Client: The target is a response regulator from Methanohalophilus, and the binder is a nanobody.
Target sequence: MHISEHPRIVIVEDEMIVAMGIKLKLESMGYVCSMVSNGLSALKVVRKQNPDVILMDIILKGEIDGVETAALIKKNYDIPLIFLTGDSSAETRERALAVSPAAFIEKPFMDIELKDAIENALYSRMIKPNIRRKYSIRL
Starting nanobody, the first template: QVQLVESGGGLVQAGGSLRLSCAASGISGTLDFMAWYRQDPGKQRALVARILESGLATYDDSVKGRFTISRDNAKNTVHLQMNSLKPEDTAVYYCNALRFEDIKLYWGQGTQVTVSS

Computed backbone of the complex, before any changes:
Amino acid sequence: MHISEHPRIVIVEDEMIVAMGIKLKLESMGYVCSMVSNGLSALKVVRKQNPDVILMDIILKGEIDGVETAALIKKNYDIPLIFLTGDSSAETRERALAVSPAAFIEKPFMDIELKDAIENALYSRMIKPNIRRKYSIRL
Amino acid sequence: QVQLVESGGGLVQAGGSLRLSCAASGISGTLDFMAWYRQDPGKQRALVARILESGLATYDDSVKGRFTISRDNAKNTVHLQMNSLKPEDTAVYYCNALRFEDIKLYWGQGTQVTVSS
Repeated sequence: MHISEHPRIVIVEDEMIVAMGIKLKLESMGYVCSMVSNGLSALKVVRKQNPDVILMDIILKGEIDGVETAALIKKNYDIPLIFLTGDSSAETRERALAVSPAAFIEKPFMDIELKDAIENALYSRMIKPNIRRKYSIRL
Repeated sequence: QVQLVESGGGLVQAGGSLRLSCAASGISGTLDFMAWYRQDPGKQRALVARILESGLATYDDSVKGRFTISRDNAKNTVHLQMNSLKPEDTAVYYCNALRFEDIKLYWGQGTQVTVSS
């Protein structure tokens, strides 16, 4: 596994305006982003694109919810996954924690919260054995 | 090719119980999730319950506490134990499954459940 020069992020969010807002912010930070609005499409895009990080809304419309989608991805890929949560019960949060996400971010969130979570997830992948570093670690 | 076959439907009095079963054939390996949907006349199919290979289950609010989904991964079968049935539970019940290898949903032909008052 390697980190590309422009890390690729898949955004799984069924509200188009929210997804576009996240995409524009992340693109301004130098990331390459794709958006999908449901779990089955997320599975297909992750298989096709092999992204570096996944942003997953816990609440998704469609055949599978965000927690179920995340569980399927984590079963089949070693890709850090960050949950975005706007309103979740203790039961939903417990289900989501069982997937072992890289982070939770509550909506509404500040840009720095999102940036830090993504950078931490990318950094954790870089220091694993057999991962080539794409970012200079100088200092 | 993947085929899903339901059984266990029928006529039952309100307050009674039924156990639906669904067997998958034509696959090698385990289905990633299996589920039950139901369809009222004139309406779209709606989720009743879903269960992942891991055992993680999701229920529609209208059936929580009354219905229990379970699966046997070795046999690729899913069951729905339906207790405390109400006339409102009358519907055609469909087995549904996902195979991750092709990210494709499979559907059974449906089994009728009728709950008389």
Everything said here about binding comes from computation; none of it has been measured.
With F33W and F100Q together, is binding to the target predicted to tighten or loosen?

Consultant: Loosen, by the model's reckoning, so the template stays as it is. Counting straight along each chain, F33 is in CDR1 and rests on the target's I64; W33 reaches L40 and L72 as well. In CDR3, F100 lies against the target's L43, N76 and Y77. Q100 gives up that contact, though its side chain hydrogen-bonds to the backbone of L72, and its own backbone keeps a bond to R47. Losing the aromatic surface may cost more than the new bond returns.

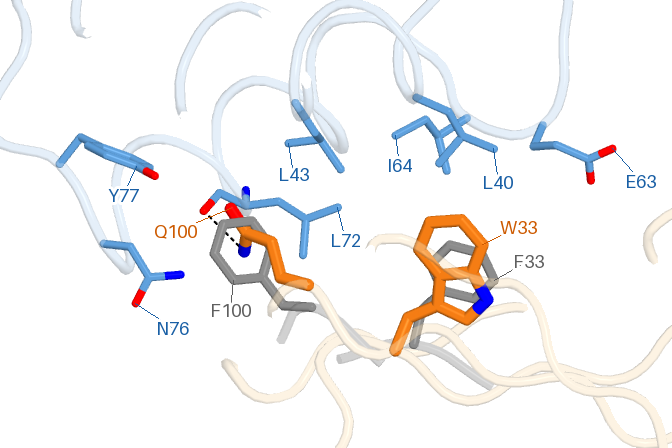
Close-up of F33W and F100Q, with the old side chains in gray, the new ones in orange and the target's L40, L43, E63, I64, L72, N76 and Y77 in blue. The close-ups each come from a single predicted structure, whose polar contacts are dashed; the text goes by what most predictions agree on, which may be fewer bonds.

Client: Is the I103W, L105R variant a stronger binder than the template?

Consultant: No, it is predicted to be weaker, and the template is kept. Both residues are in CDR3. W103 covers the same target residues as I103 did: L43, K44 and R47. L105 sits against L40 and E63, and R105 trades that for a salt bridge with E63. Meanwhile the binder's F100 loses N76 and Y77, and D32 loses L72. Perhaps the bulk of tryptophan disturbs these neighbours, but the pair can't be separated.

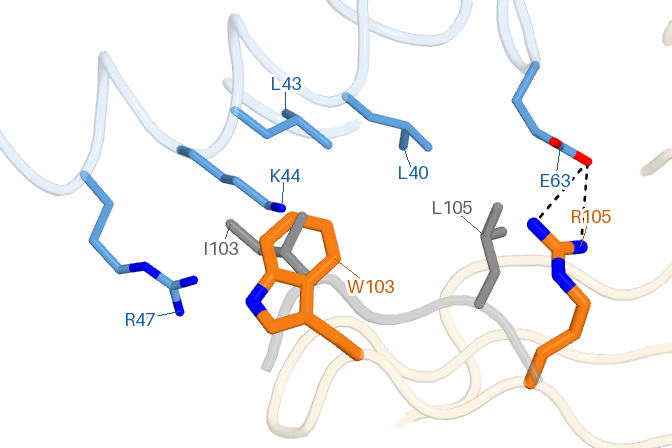
Close-up of I103W and L105R beside the target's L40, L43, K44, R47 and E63.

Client: What is the binding consequence of D32I with L98P?

Consultant: Greatly reduced binding, according to the prediction, so neither substitution is kept. D32, in CDR1, touches the target's L72 and forms a salt bridge with K75. L98, in CDR3, makes only light contact with L40, L43 and L72. The model gives no reliable placement for the variant, so its new contacts are unknown. Isoleucine has no charge to offer K75, which may be part of the problem.

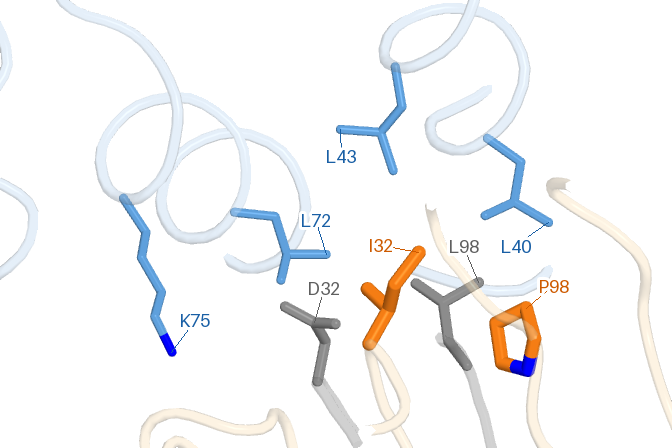
Close-up of D32I and L98P beside the target's L40, L43, L72 and K75.

Client: With A57I and L98F, does predicted binding tighten or loosen?

Consultant: It tightens, and the template now carries I57 and F98. A57, in CDR2, has no lasting contact with the target, and I57 just grazes R95. The clearer change is in CDR3, where F98 settles firmly against L40 and L43. The binder's L52 also gains L72 and L56 gains E68, while D32 lets go of L72. A larger hydrophobic side chain probably suits the two leucines, though the pair was tried only together.

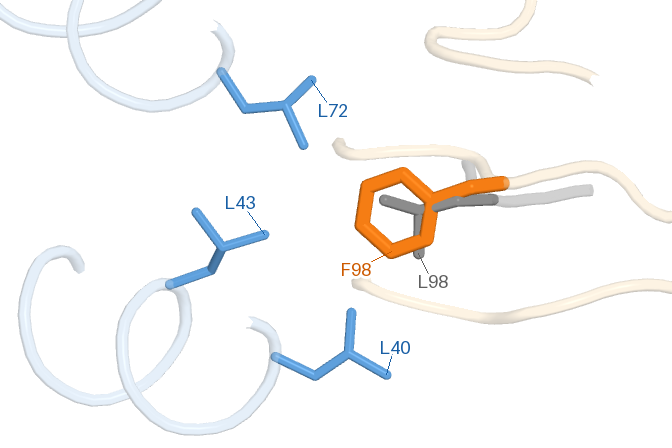
Close-up of L98F beside the target's L40, L43 and L72.

Client: Is the T58Y, F100T variant stronger than this template?

Consultant: No, it is predicted to be far weaker, and the template is unchanged. T58, in CDR2, hydrogen-bonds to the target's E68 and R95. F100 covers L43, N76 and Y77, and its backbone bonds to R47. The variant's own pose is too uncertain to read. Threonine at 100 is much smaller than phenylalanine and may leave that area poorly covered, but Y58 could be equally to blame.

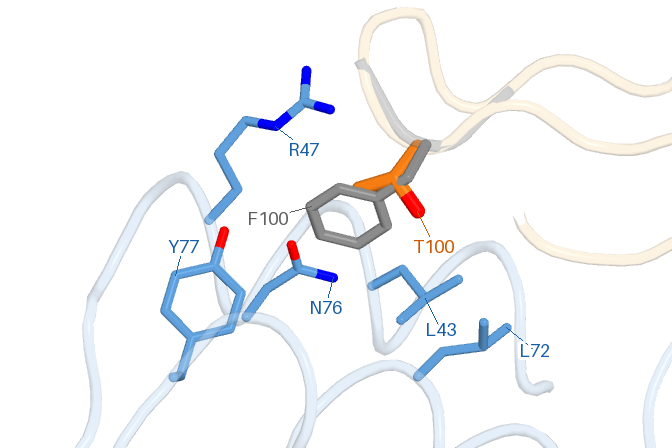
Close-up of F100T beside the target's L43, R47, L72, N76 and Y77.

Client: And the binding consequence of L52W with D102N?

Consultant: Reduced binding is expected, so the template holds. In CDR2, W52 meets the same target residues as L52, E68 and L72. In CDR3, N102 brushes R47 just as D102 does. The losses are nearby: R50 no longer touches I64, L56 no longer touches E68, and T58 drops its hydrogen bond to E68. Tryptophan's size may be crowding those CDR2 neighbours, despite new contacts from D32 and F98 to L72 and a bond from Y37 to the backbone of E63.

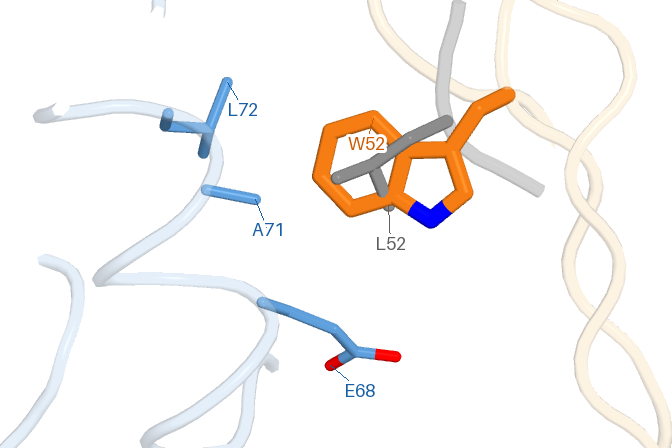
Close-up of L52W beside the target's E68, A71 and L72.

Client: Does L52F together with F98E tighten or loosen predicted binding?

Consultant: It loosens it badly, and the template stays put. L52 lies on the target's E68 and L72, and F98 on L40 and L43. No dependable pose emerges for the variant. A charged glutamate is a poor match for two leucines, which may account for much of the drop, though F52 changes at the same time.

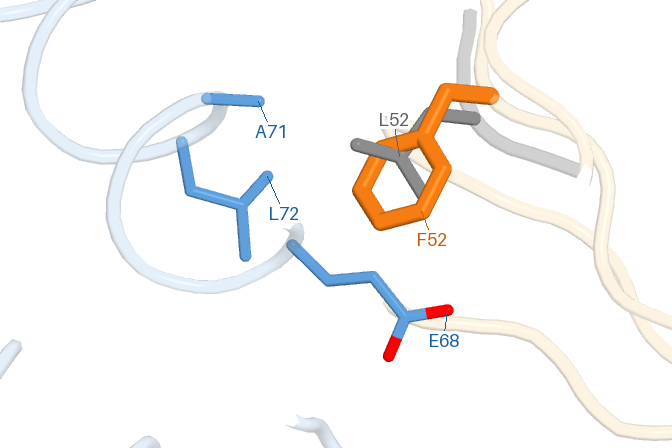
Close-up of L52F beside the target's E68, A71 and L72.

Client: Is the D32Y, F98Y variant a stronger binder?

Consultant: No, the prediction is much weaker binding, and the template is retained. D32 holds its salt bridge with the target's K75, and F98 covers L40 and L43. Where the new side chains go can't be said with confidence. Tyrosine at 32 can't replace the aspartate's negative charge, a likely handicap. Y98 stays aromatic but adds a polar group, and its share of the loss is unknown.

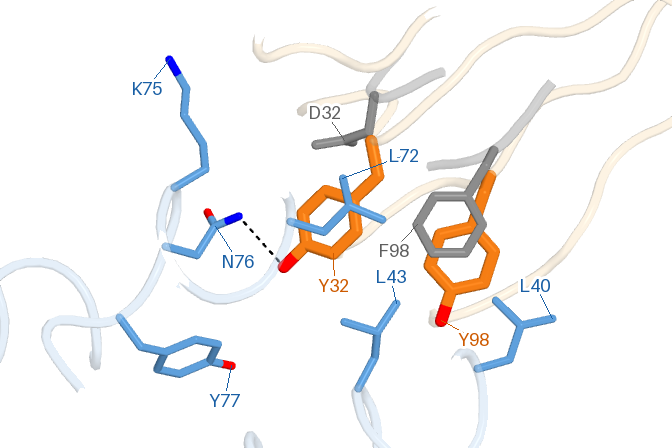
Close-up of D32Y and F98Y beside the target's L40, L43, L72, K75, N76 and Y77.

Client: What does I103M with L105E do to binding?

Consultant: It is predicted to reduce it, so the template doesn't change. M103 keeps all three of I103's target contacts, L43, K44 and R47, and F100 newly touches R47. At 105, leucine rests on L40, whereas E105 brings its negative charge near the target's E63, also negative. Repulsion there is a plausible reason for the loss.

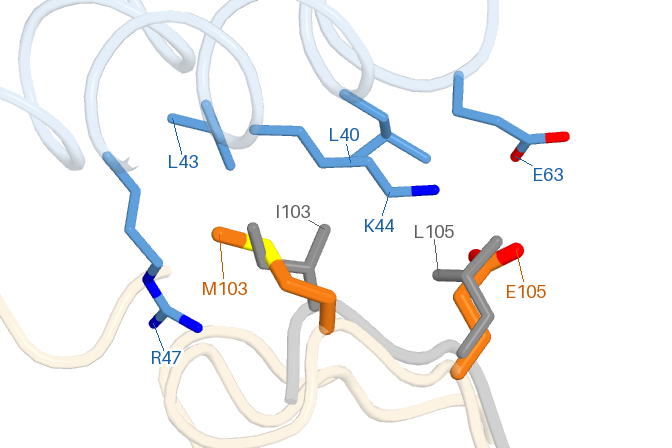
Close-up of I103M and L105E beside the target's L40, L43, K44, R47 and E63.

Client: Take F33W and F100Q again, now on the template with I57 and F98. Tighter or looser?

Consultant: Tighter this time, by prediction, and the template takes on W33 and Q100. W33 again adds the target's L40 and L72 to I64. Q100 again gives up L43, N76 and Y77, keeps its backbone bond to R47 and bonds through its side chain to the backbone of L72, which it now also touches. These contacts closely resemble those on the starting design, so they don't explain the reversal. The effect seems to depend on the surrounding sequence.

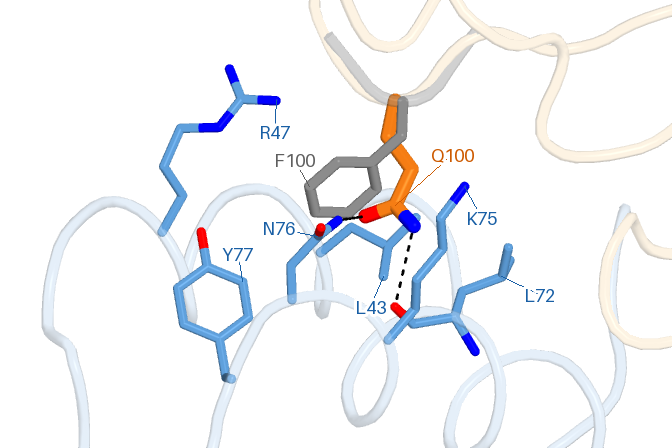
Close-up of F100Q beside the target's L43, R47, L72, K75, N76 and Y77.

Client: Is the L56E, T58W variant stronger than the new template?

Consultant: No, it is computed to be far weaker, and the template remains. Both positions are in CDR2. L56 covers the target's V67 and E68, while T58 touches E68 and hydrogen-bonds to it and to R95. The variant has no trustworthy pose. Placing glutamate where leucine sat beside E68 risks repulsion between like charges, but W58 may contribute too.

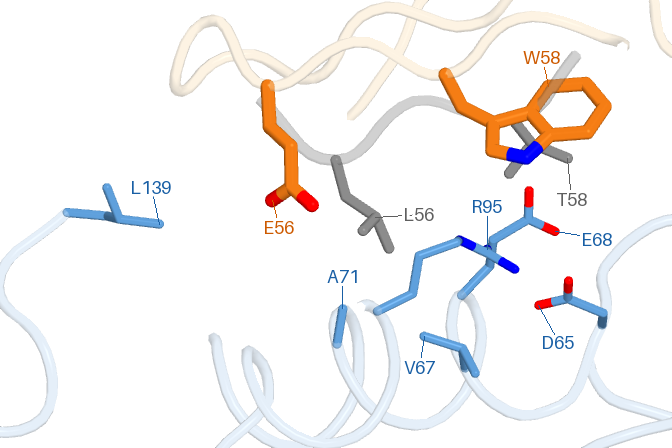
Close-up of L56E and T58W beside the target's D65, V67, E68, A71, R95 and L139.

Client: And the consequence of R50L with L52V?

Consultant: Sharply reduced binding is predicted, and the template is kept. R50, in CDR2, does several jobs: a salt bridge with the target's E68, a hydrogen bond to the backbone of E63, and contact with I64. L52 covers E68 and L72. The modelled variant can't be placed reliably. Leucine at 50 can supply neither the charge nor the hydrogen bond, a probable cause, although V52 isn't ruled out.

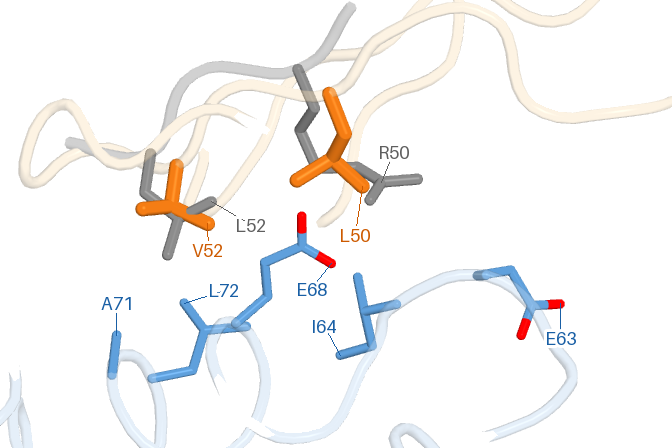
Close-up of R50L and L52V beside the target's E63, I64, E68, A71 and L72.

Client: With I103M and L105Q, is predicted binding tightened or loosened?

Consultant: Tightened, so M103 and Q105 join the template. M103 holds the same L43, K44 and R47 as isoleucine. L105 has no lasting contact in this template, and Q105 lightly meets the target's L40 and E63. The binder's E53 also comes to rest against K75. Glutamine is polar without carrying a charge, which may sit more easily near E63, but the gain belongs to the pair.

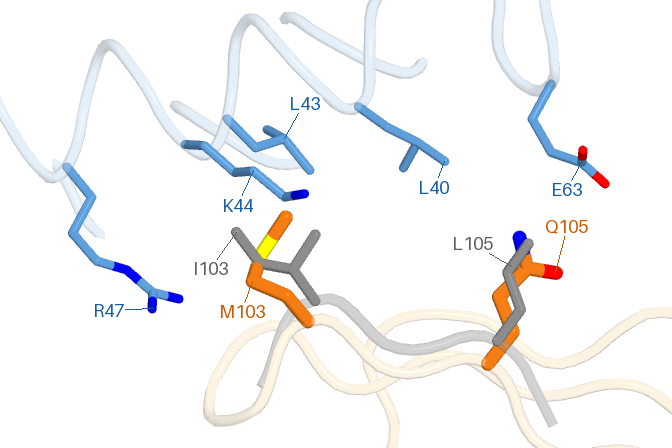
Close-up of I103M and L105Q beside the target's L40, L43, K44, R47 and E63.

Client: Is the T30R, R50K variant a stronger binder?

Consultant: No, weaker by prediction, and the template stands. T30, in CDR1, skims the target's K75, and R30 puts a second positive charge beside it, a likely penalty. K50 preserves the salt bridge with E68 and the bond to the backbone of E63 but loses I64. Y37's hydrogen bond to E63 and E53's contact with K75 also go, while D32 gains L72.

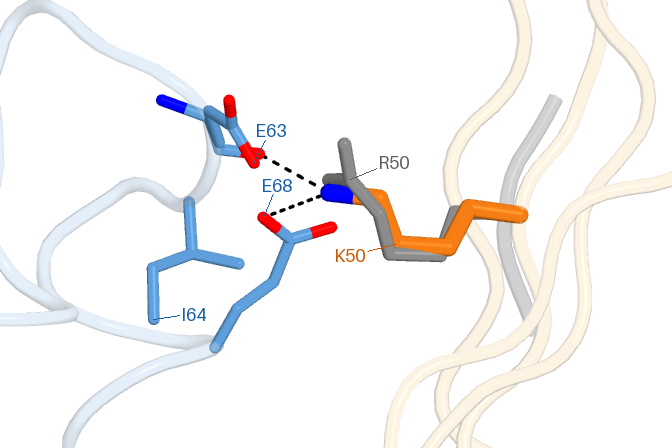
Close-up of R50K beside the target's E63, I64 and E68.

Client: Finally, what does L52F with M103I do?

Consultant: Predicted binding is reduced, and the template is unchanged. F52 still covers the target's E68 and L72, and I103 still covers L43, K44 and R47. D32 and F98 each gain L72, while E53 loses its contact with K75 beyond the salt bridge. Those shifts don't clearly explain the result.

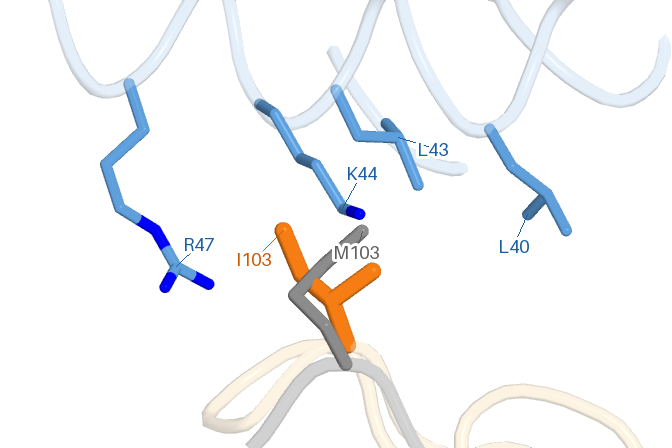
Close-up of M103I beside the target's L40, L43, K44 and R47.

Client: Which design ends up best?

Consultant: The template with F33W, A57I, L98F, F100Q, I103M and L105Q, which is predicted to bind far better than the starting nanobody.
Best design: QVQLVESGGGLVQAGGSLRLSCAASGISGTLDWMAWYRQDPGKQRALVARILESGLITYDDSVKGRFTISRDNAKNTVHLQMNSLKPEDTAVYYCNAFRQEDMKQYWGQGTQVTVSS

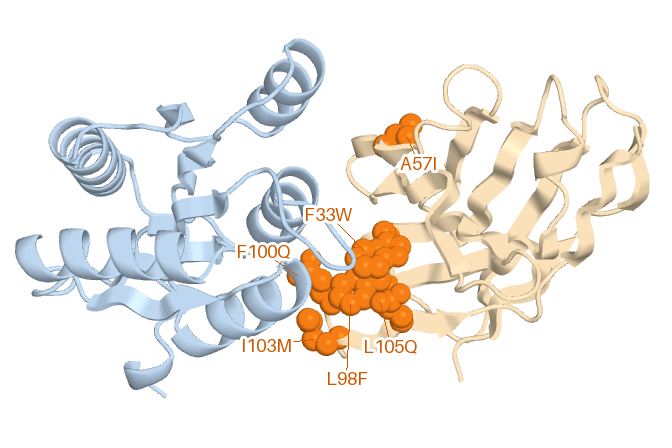
The whole complex, with the target in pale blue, the binder in pale orange and the side chains that differ from the start as orange spheres.

Client: So what does this target want from a binder?

Consultant: The predictions favor charges that match and hydrophobic side chains that fill. Negative residues at 32 and 53 pair with the target's K75. Losing D32 goes with large drops, always alongside another change, while E53 was never varied. Arginine suits 50, where it serves E63, I64 and E68 at once; lysine and leucine both appear in weaker variants.

Leucine is favored at 52 and 56, over E68 with L72 and V67 respectively, and threonine at 58, bonding to E68 and R95. Tryptophan, phenylalanine and valine at 52 all come with losses, as do tyrosine and tryptophan at 58, though never alone.

Phenylalanine at 98 suits the target's L40 and L43; proline, glutamate and tyrosine there all accompany steep declines. W33 and Q100 help as a pair only once I57 and F98 are present. At 103, a side chain covering L43, K44 and R47 is needed, with methionine in the best design. Glutamine is the favored choice at 105.

What to avoid is negative charge near E63 or E68, positive charge near K75, and the assumption that a new salt bridge must pay off: R105 gained one with E63 in a variant predicted to be weaker. Because the substitutions came in pairs, most of these lessons remain tentative for any single position.